Q: What chemical problem does this site pose for a binder?

A: The target, holo-[acyl-carrier-protein] synthase from a Hydrogenedentes bacterium, offers a largely helical surface where alanines and leucines lie among acids and bases. A binder has to cover the nonpolar parts while accommodating charges of both signs. Nothing here has been made or assayed; structures and binding effects alike are predictions.

Q: The target sequence is: MIVGVGVDIVEVADLAGRLERGTLKRAFSDAELAYAARCPKRRNEILAGRWAAKEAFGKAVGTGLRLDWPLNEVEVAHDDAGRPLFRFGSNVRACLPGGARVHLSISHTPTYAAAFVIICADDEPGSTREEAGG

The starting minibinder, 88 residues long, is: NIYEELKKIVEKAAGKKEGKYNIEYNPDKGYVLRPKDDKSDSSLLINKYEGSIWVSEIEGIIAKAREFKTEEEAAKAAKEILEKWEKR

How do they meet?

A: Mostly through the binder's strands. Its Leu45, Ser56, Ala63 and Ala65 rest against target Ala31, Ala34, Leu33 and Ala37, respectively. Binder Arg34, Ser43 and Ile58 gather at target Asp30, and binder Tyr49 and Trp54 at target Arg38. Each design is compared with the best so far, called the template.

Q: If L45E and Y49I are made, would you expect a stronger or weaker binder?

A: Much weaker, by prediction. In the template, both positions lie on strand 3, with Leu45 against target Ala31 and Tyr49 against target Tyr35 and Arg38. The new design cannot be placed reliably. A charge beside alanine and the loss of an aromatic ring could each be costly, but their effects cannot be separated. Neither change is kept.

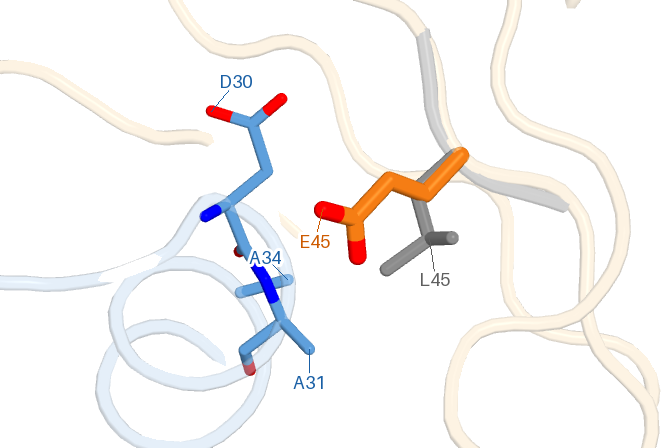
L45E laid onto the earlier pose near target Asp30, Ala31 and Ala34, with the old side chain gray, the new one orange and target residues blue. Here and below, any dashes link polar atoms that lie close in one sampled model; the text follows the consensus of the predictions, so the two can differ.

Q: Is the design predicted to bind worse than the template after Y49R and A63F?

A: Yes, far worse, so the template stands. Binder Tyr49's contact with target Arg38 suggests that an arginine there would meet repulsion. On strand 5, phenylalanine may be too large for the space Ala63 fills against target Leu33. With no dependable pose for this design, both ideas remain inferences.

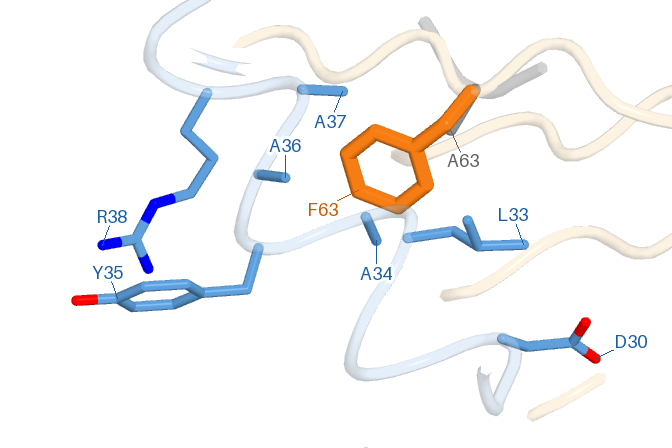
A63F laid onto the earlier pose, with target Asp30 and Leu33 through Arg38.

Q: Does S43R favor or disfavor binding in the model?

A: It favors it. Binder Ser43, on strand 3, hydrogen-bonds to target Asp30. Arginine lies against that aspartate and forms a salt bridge, so its positive charge and larger contact surface probably explain the gain. This design becomes the template.

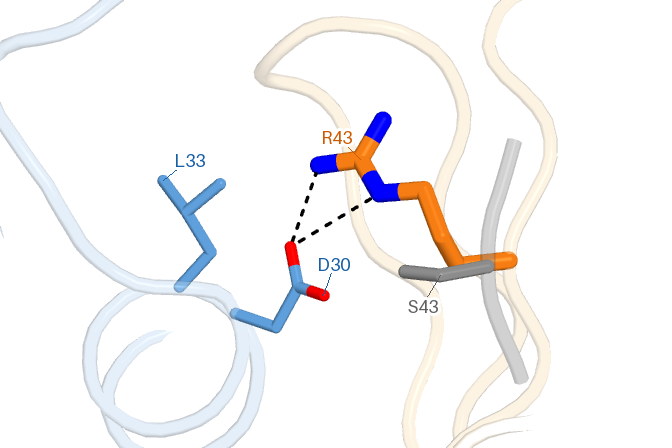
S43R with target Asp30 and Leu33.

Q: Predict the direction in which W54E shifts affinity.

A: Downward; predicted affinity drops sharply. Binder Trp54, on strand 4, lies against target Arg38, whereas the glutamate design finds no convincing placement. An acid might seem a natural partner for arginine, but this position apparently needs the broad face of a ring. Trp54 stays.

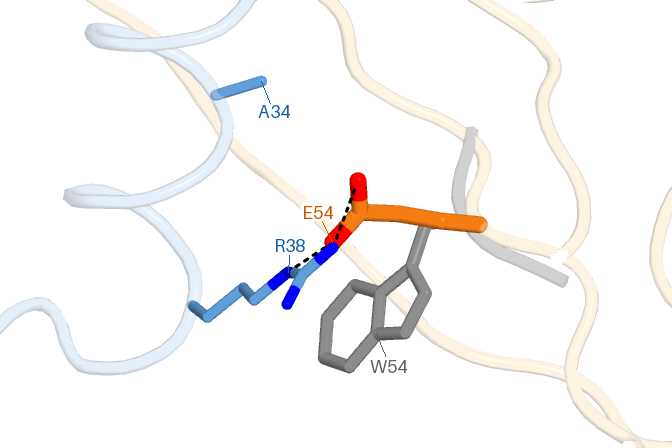
W54E with target Ala34 and Arg38.

Q: With R43L and S56R, would you expect a stronger or weaker binder?

A: Far weaker in the prediction, and both are dropped. Leucine cannot keep binder Arg43's salt bridge to target Asp30. On strand 4, Ser56 only grazes target Ala34, and a long, charged replacement may not fit there. The new pose is too uncertain to show what either residue does.

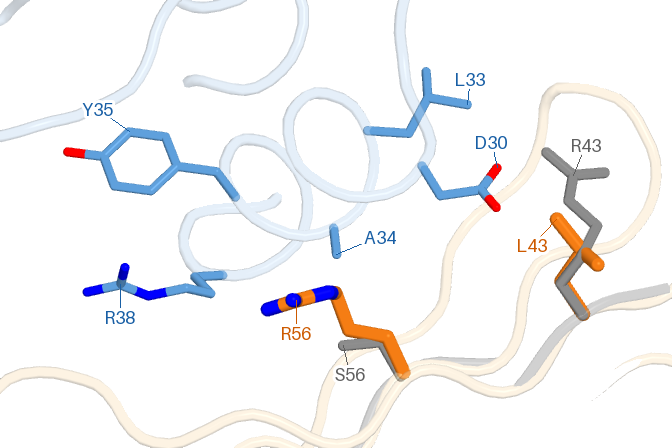
R43L and S56R laid onto the earlier pose, with target Asp30, Leu33, Ala34, Tyr35 and Arg38.

Q: Is predicted binding worse than the template's after L45Y and I58R?

A: Yes, much worse, and the template is unchanged. Binder Leu45 lightly brushes target Asp30, Ala31 and Ala34, while Ile58, on strand 4, sits against that same Asp30. Arginine could in principle pair with the acid, but no trustworthy arrangement emerges. Two larger side chains on neighboring strands may crowd this patch.

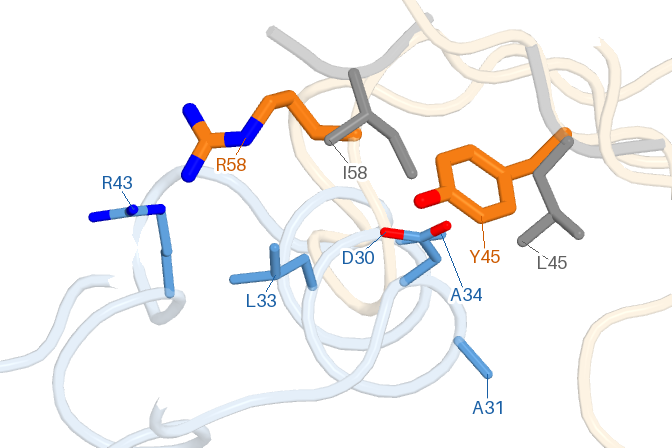
I58R and L45Y laid onto the earlier pose, with target Asp30, Ala31, Leu33, Ala34 and Arg43.

Q: Do D28V and K64I favor binding or disfavor it?

A: They are predicted to disfavor it, and are not kept. Binder Asp28, in a loop, forms a salt bridge with target Arg87; valine keeps the contact without the charge pairing. On strand 5, position 64 skims target Ala37 as either lysine or isoleucine. Binder Tyr49 also gains contact with target His78. These shifts do not establish which change does the harm.

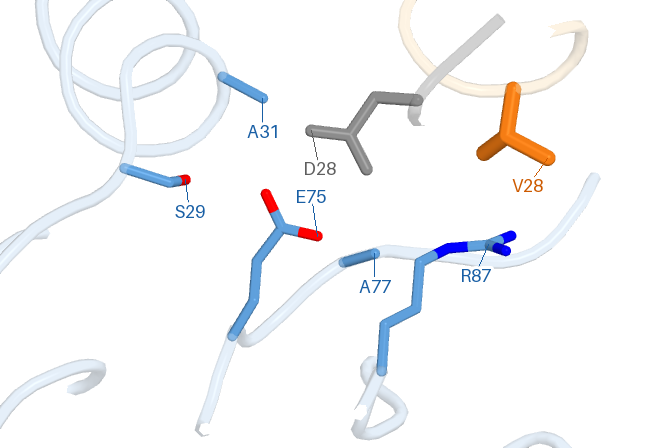
D28V with target Ser29, Ala31, Glu75, Ala77 and Arg87.

Q: Which way would you predict K29T and Y49E shift affinity?

A: Upward; affinity likely rises. On strand 2, binder Lys29 hardly reaches target Arg87 in the template, whereas threonine settles against target Ala31. Binder Glu49 trades tyrosine's packing against target Tyr35 and Arg38 for a salt bridge to Arg38, plus a hydrogen bond and packing with target His78. An acid seems well matched to those partners, though either change may contribute. Both enter the template.

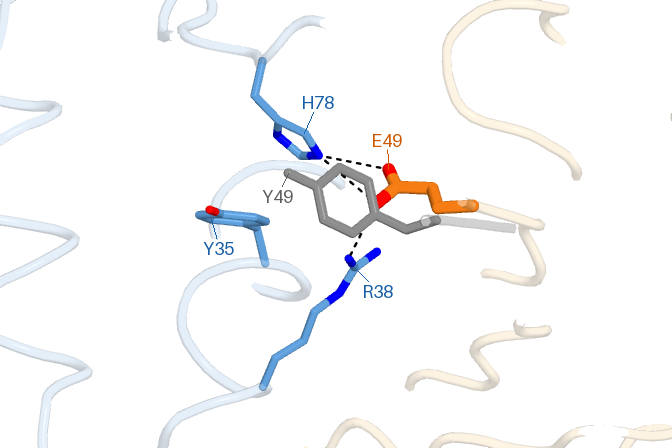
Y49E with target Tyr35, Arg38 and His78.

Q: If I61K and K64R are made, would you call the result stronger or weaker?

A: Much weaker, as modelled, so neither is retained. Binder Ile61, in a loop, touches target Leu19 and Lys25 and makes a backbone hydrogen bond to the target's Arg43. Lysine keeps only the Lys25 contact. Binder position 64 still just skims target Ala37, so losing the hydrophobic anchor is the likelier cause. New contacts from binder Arg34 and Leu45 to target Asp30 do not compensate.

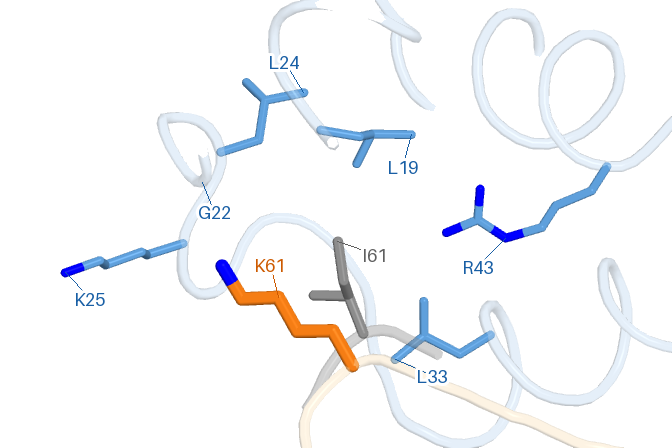
I61K with target Leu19, Gly22, Leu24, Lys25, Leu33 and Arg43.

Q: Is this a worse binder than the template after D28W and A63L?

A: Yes, it is predicted to be far worse, and is set aside. Binder Asp28 pairs with target Arg87, and binder Ala63 meets target Leu33; where their replacements would sit is unresolved. Both designs that enlarge Ala63 fare badly, suggesting limited room, but each carries a second change, here a bulky tryptophan.

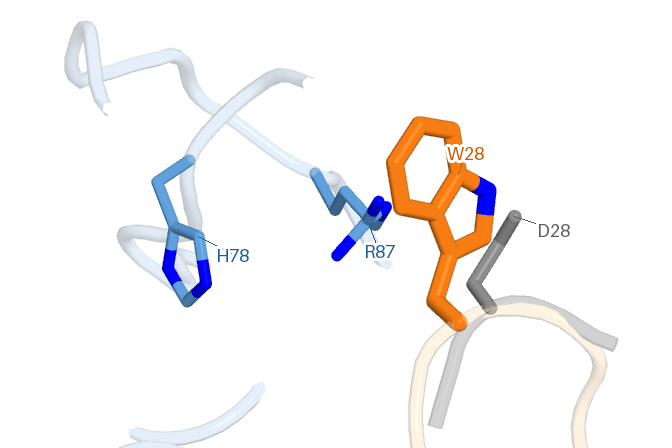
D28W laid onto the earlier pose, with target His78 and Arg87.

Q: Do W54Y and A65S favor or disfavor predicted binding?

A: Neither, it seems, so the template stays. Tyrosine lies against target Arg38 as tryptophan does, and serine on strand 5 preserves alanine's contacts with target Ala37 and Arg38. Binder Arg34 also gains a salt bridge to target Asp30. Set beside W54E, this suggests that position 54 needs an aromatic face, which either ring can supply.

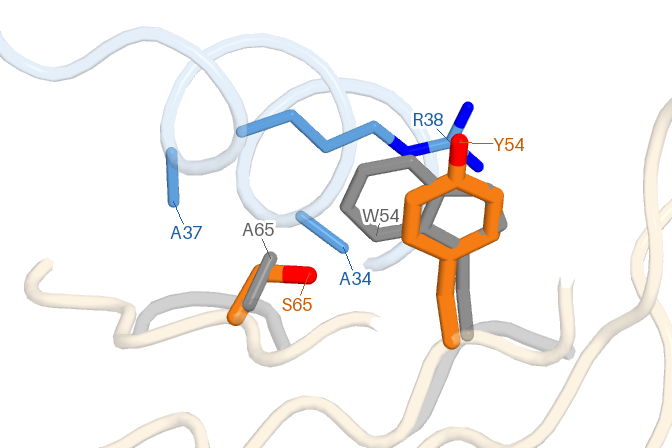
A65S and W54Y with target Ala34, Ala37 and Arg38.

Q: Predict how D28Y shifts affinity for the target.

A: In neither direction; affinity is likely about the same. Tyrosine stays against target Arg87 but gives up aspartate's salt bridge, while binder Arg34 picks one up with target Asp30. The charge at binder position 28 therefore looks dispensable, perhaps because a ring also suits arginine. The template keeps Asp28.

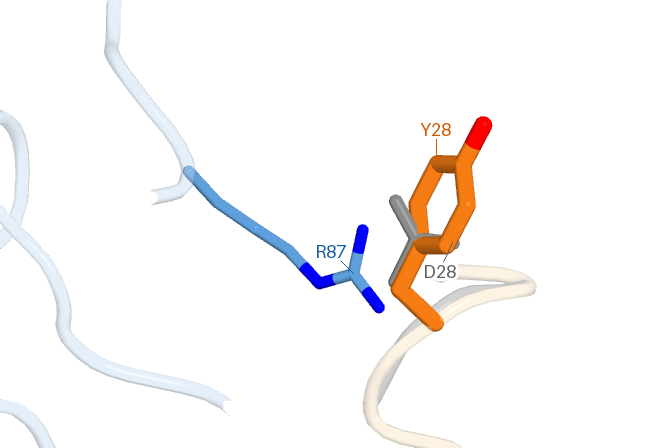
D28Y with target Arg87.

Q: Would T29R with I58A give a stronger or weaker binder?

A: A weaker one, by prediction, so neither carries forward. Binder Arg29 keeps threonine's contact with target Ala31 and adds a salt bridge to target Glu75. However, Ala58 lacks isoleucine's steady contact with target Asp30, and binder Ser56 loses its packing against target Ala34. Lost packing plausibly outweighs the gains, even with binder Arg34 and Leu45 now engaging target Asp30.

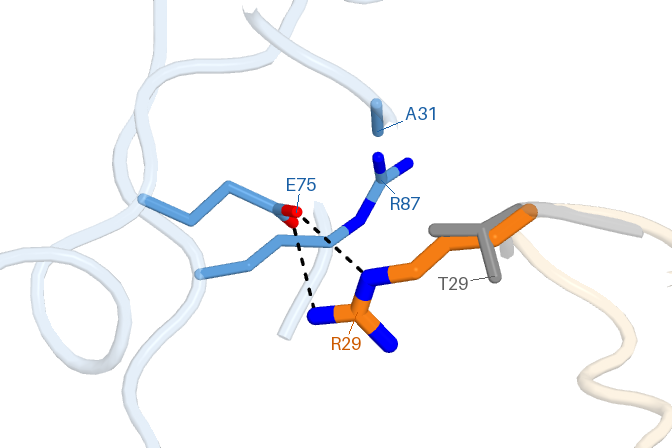
T29R with target Ala31, Glu75 and Arg87.

Q: Does the design bind worse than the template after E50Q and I62N?

A: No, it is predicted to bind better, and becomes the template. Binder Glu50, in a loop, makes only glancing contact with target Asp80; glutamine hydrogen-bonds to that residue's backbone. The amide supplies a donor and may also relieve repulsion between acids. On strand 5, position 62 remains at the fringe of target Arg43, so its share is unclear. Binder Ile61 loses contact with target Lys25.

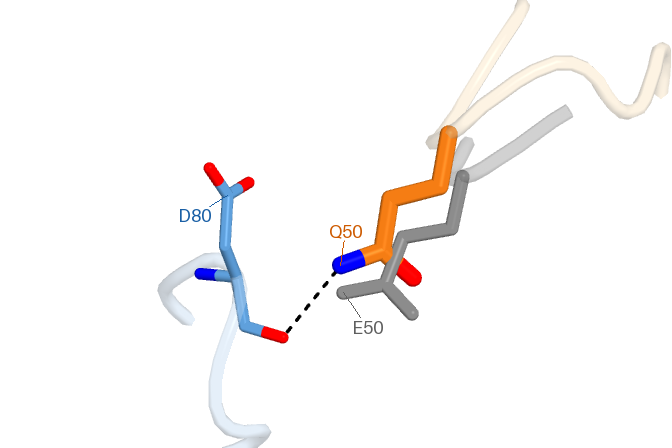
E50Q with target Asp80.

Q: Do D28T and E49R favor binding or disfavor it?

A: They strongly disfavor it in the model, and are discarded. Binder position 28 touches target Arg87 either way. Arg49, however, loses glutamate's bonds to target Arg38 and His78 and brings a positive charge close to that arginine. Binder Gln50's hydrogen bond disappears too. The charge reversal is the probable cause, though it is not isolated.

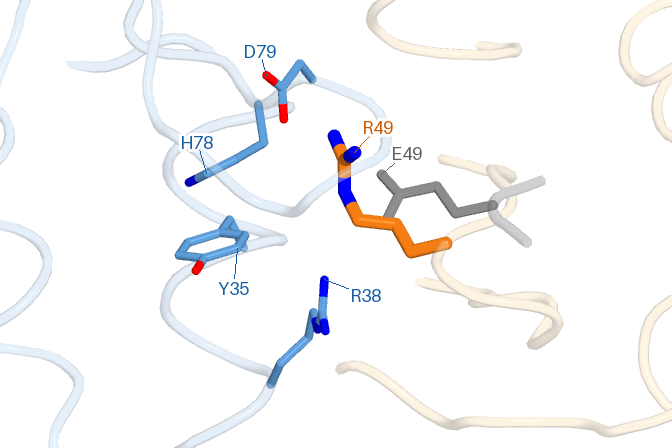
E49R with target Tyr35, Arg38, His78 and Asp79.

Q: On the present template, which way does D28Y shift predicted affinity?

A: Neither way; it is likely unchanged. Binder Asp28 now rests against target Arg87 without a salt bridge, and tyrosine does the same. With no clear gain, the change is left out.

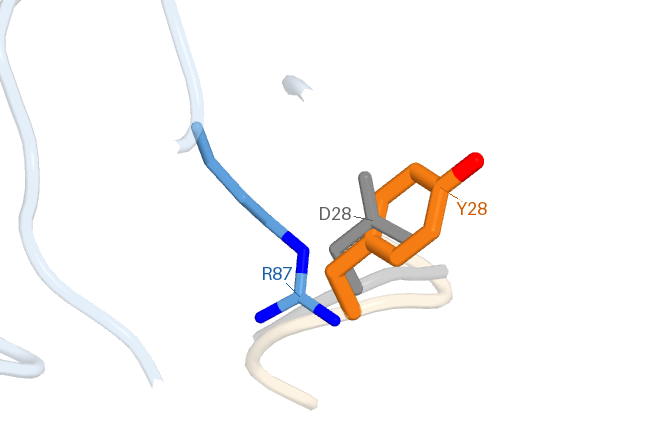
D28Y beside target Arg87.

Q: If R43M is made, would you expect a stronger or weaker binder?

A: Far weaker, according to the prediction. Methionine still touches target Asp30 but cannot form arginine's salt bridge, and binder Ile58 loses its contact with the same aspartate. This single change argues that length is insufficient and the positive charge matters. Binder Arg43 stays.

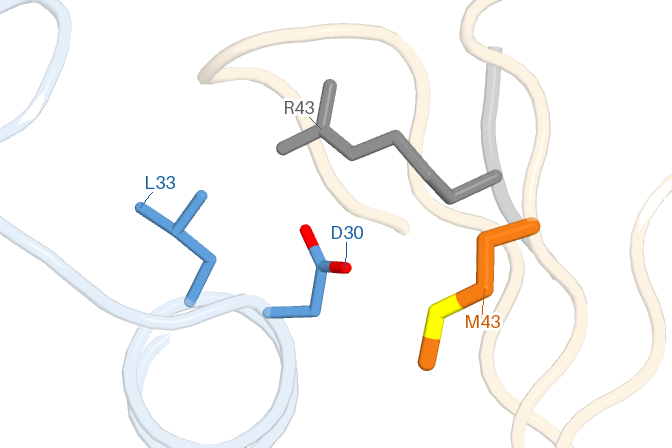
R43M with target Asp30 and Leu33.

Q: Which design comes out best overall?

A: The one carrying K29T, S43R, Y49E, E50Q and I62N. It is predicted to bind far better than the start, with a confidently modelled interface. Its sequence is: NIYEELKKIVEKAAGKKEGKYNIEYNPDTGYVLRPKDDKSDSRLLINKEQGSIWVSEIEGINAKAREFKTEEEAAKAAKEILEKWEKR

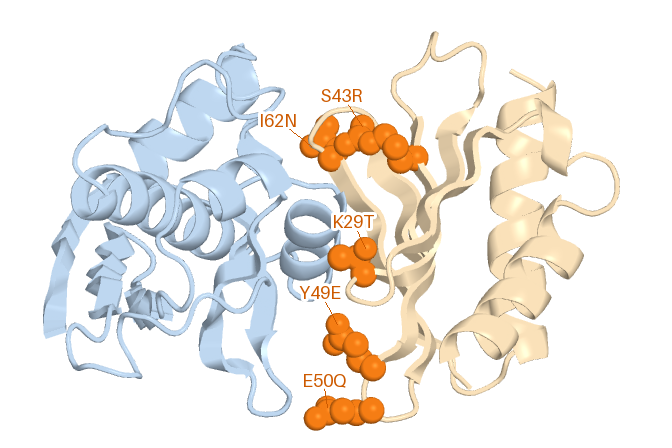
The whole final complex, with the target pale blue, the binder pale orange and side chains that differ from the start as orange spheres.

Q: What does this target want from a binder?

A: The predictions favor well-placed complementary charges: arginine at binder position 43, joining Arg34 at target Asp30, and glutamate at 49, facing target Arg38 and His78. Threonine at 29 and a neutral hydrogen-bond donor at 50 also appear suitable, although these, like Glu49, arrive in paired changes.

Around those, they favor an aromatic ring at binder position 54, isoleucine's nonpolar bulk at 58 and 61, leucine at 45, and small residues at 56, 63 and 65. Position 28 accepts aspartate or tyrosine. The clearest things to avoid are removing the charge at 43 and replacing the ring at 54 with an acid. Paired changes also warn against positive charge at 49 or 61, and against extra bulk where the binder's strands meet the target's helix.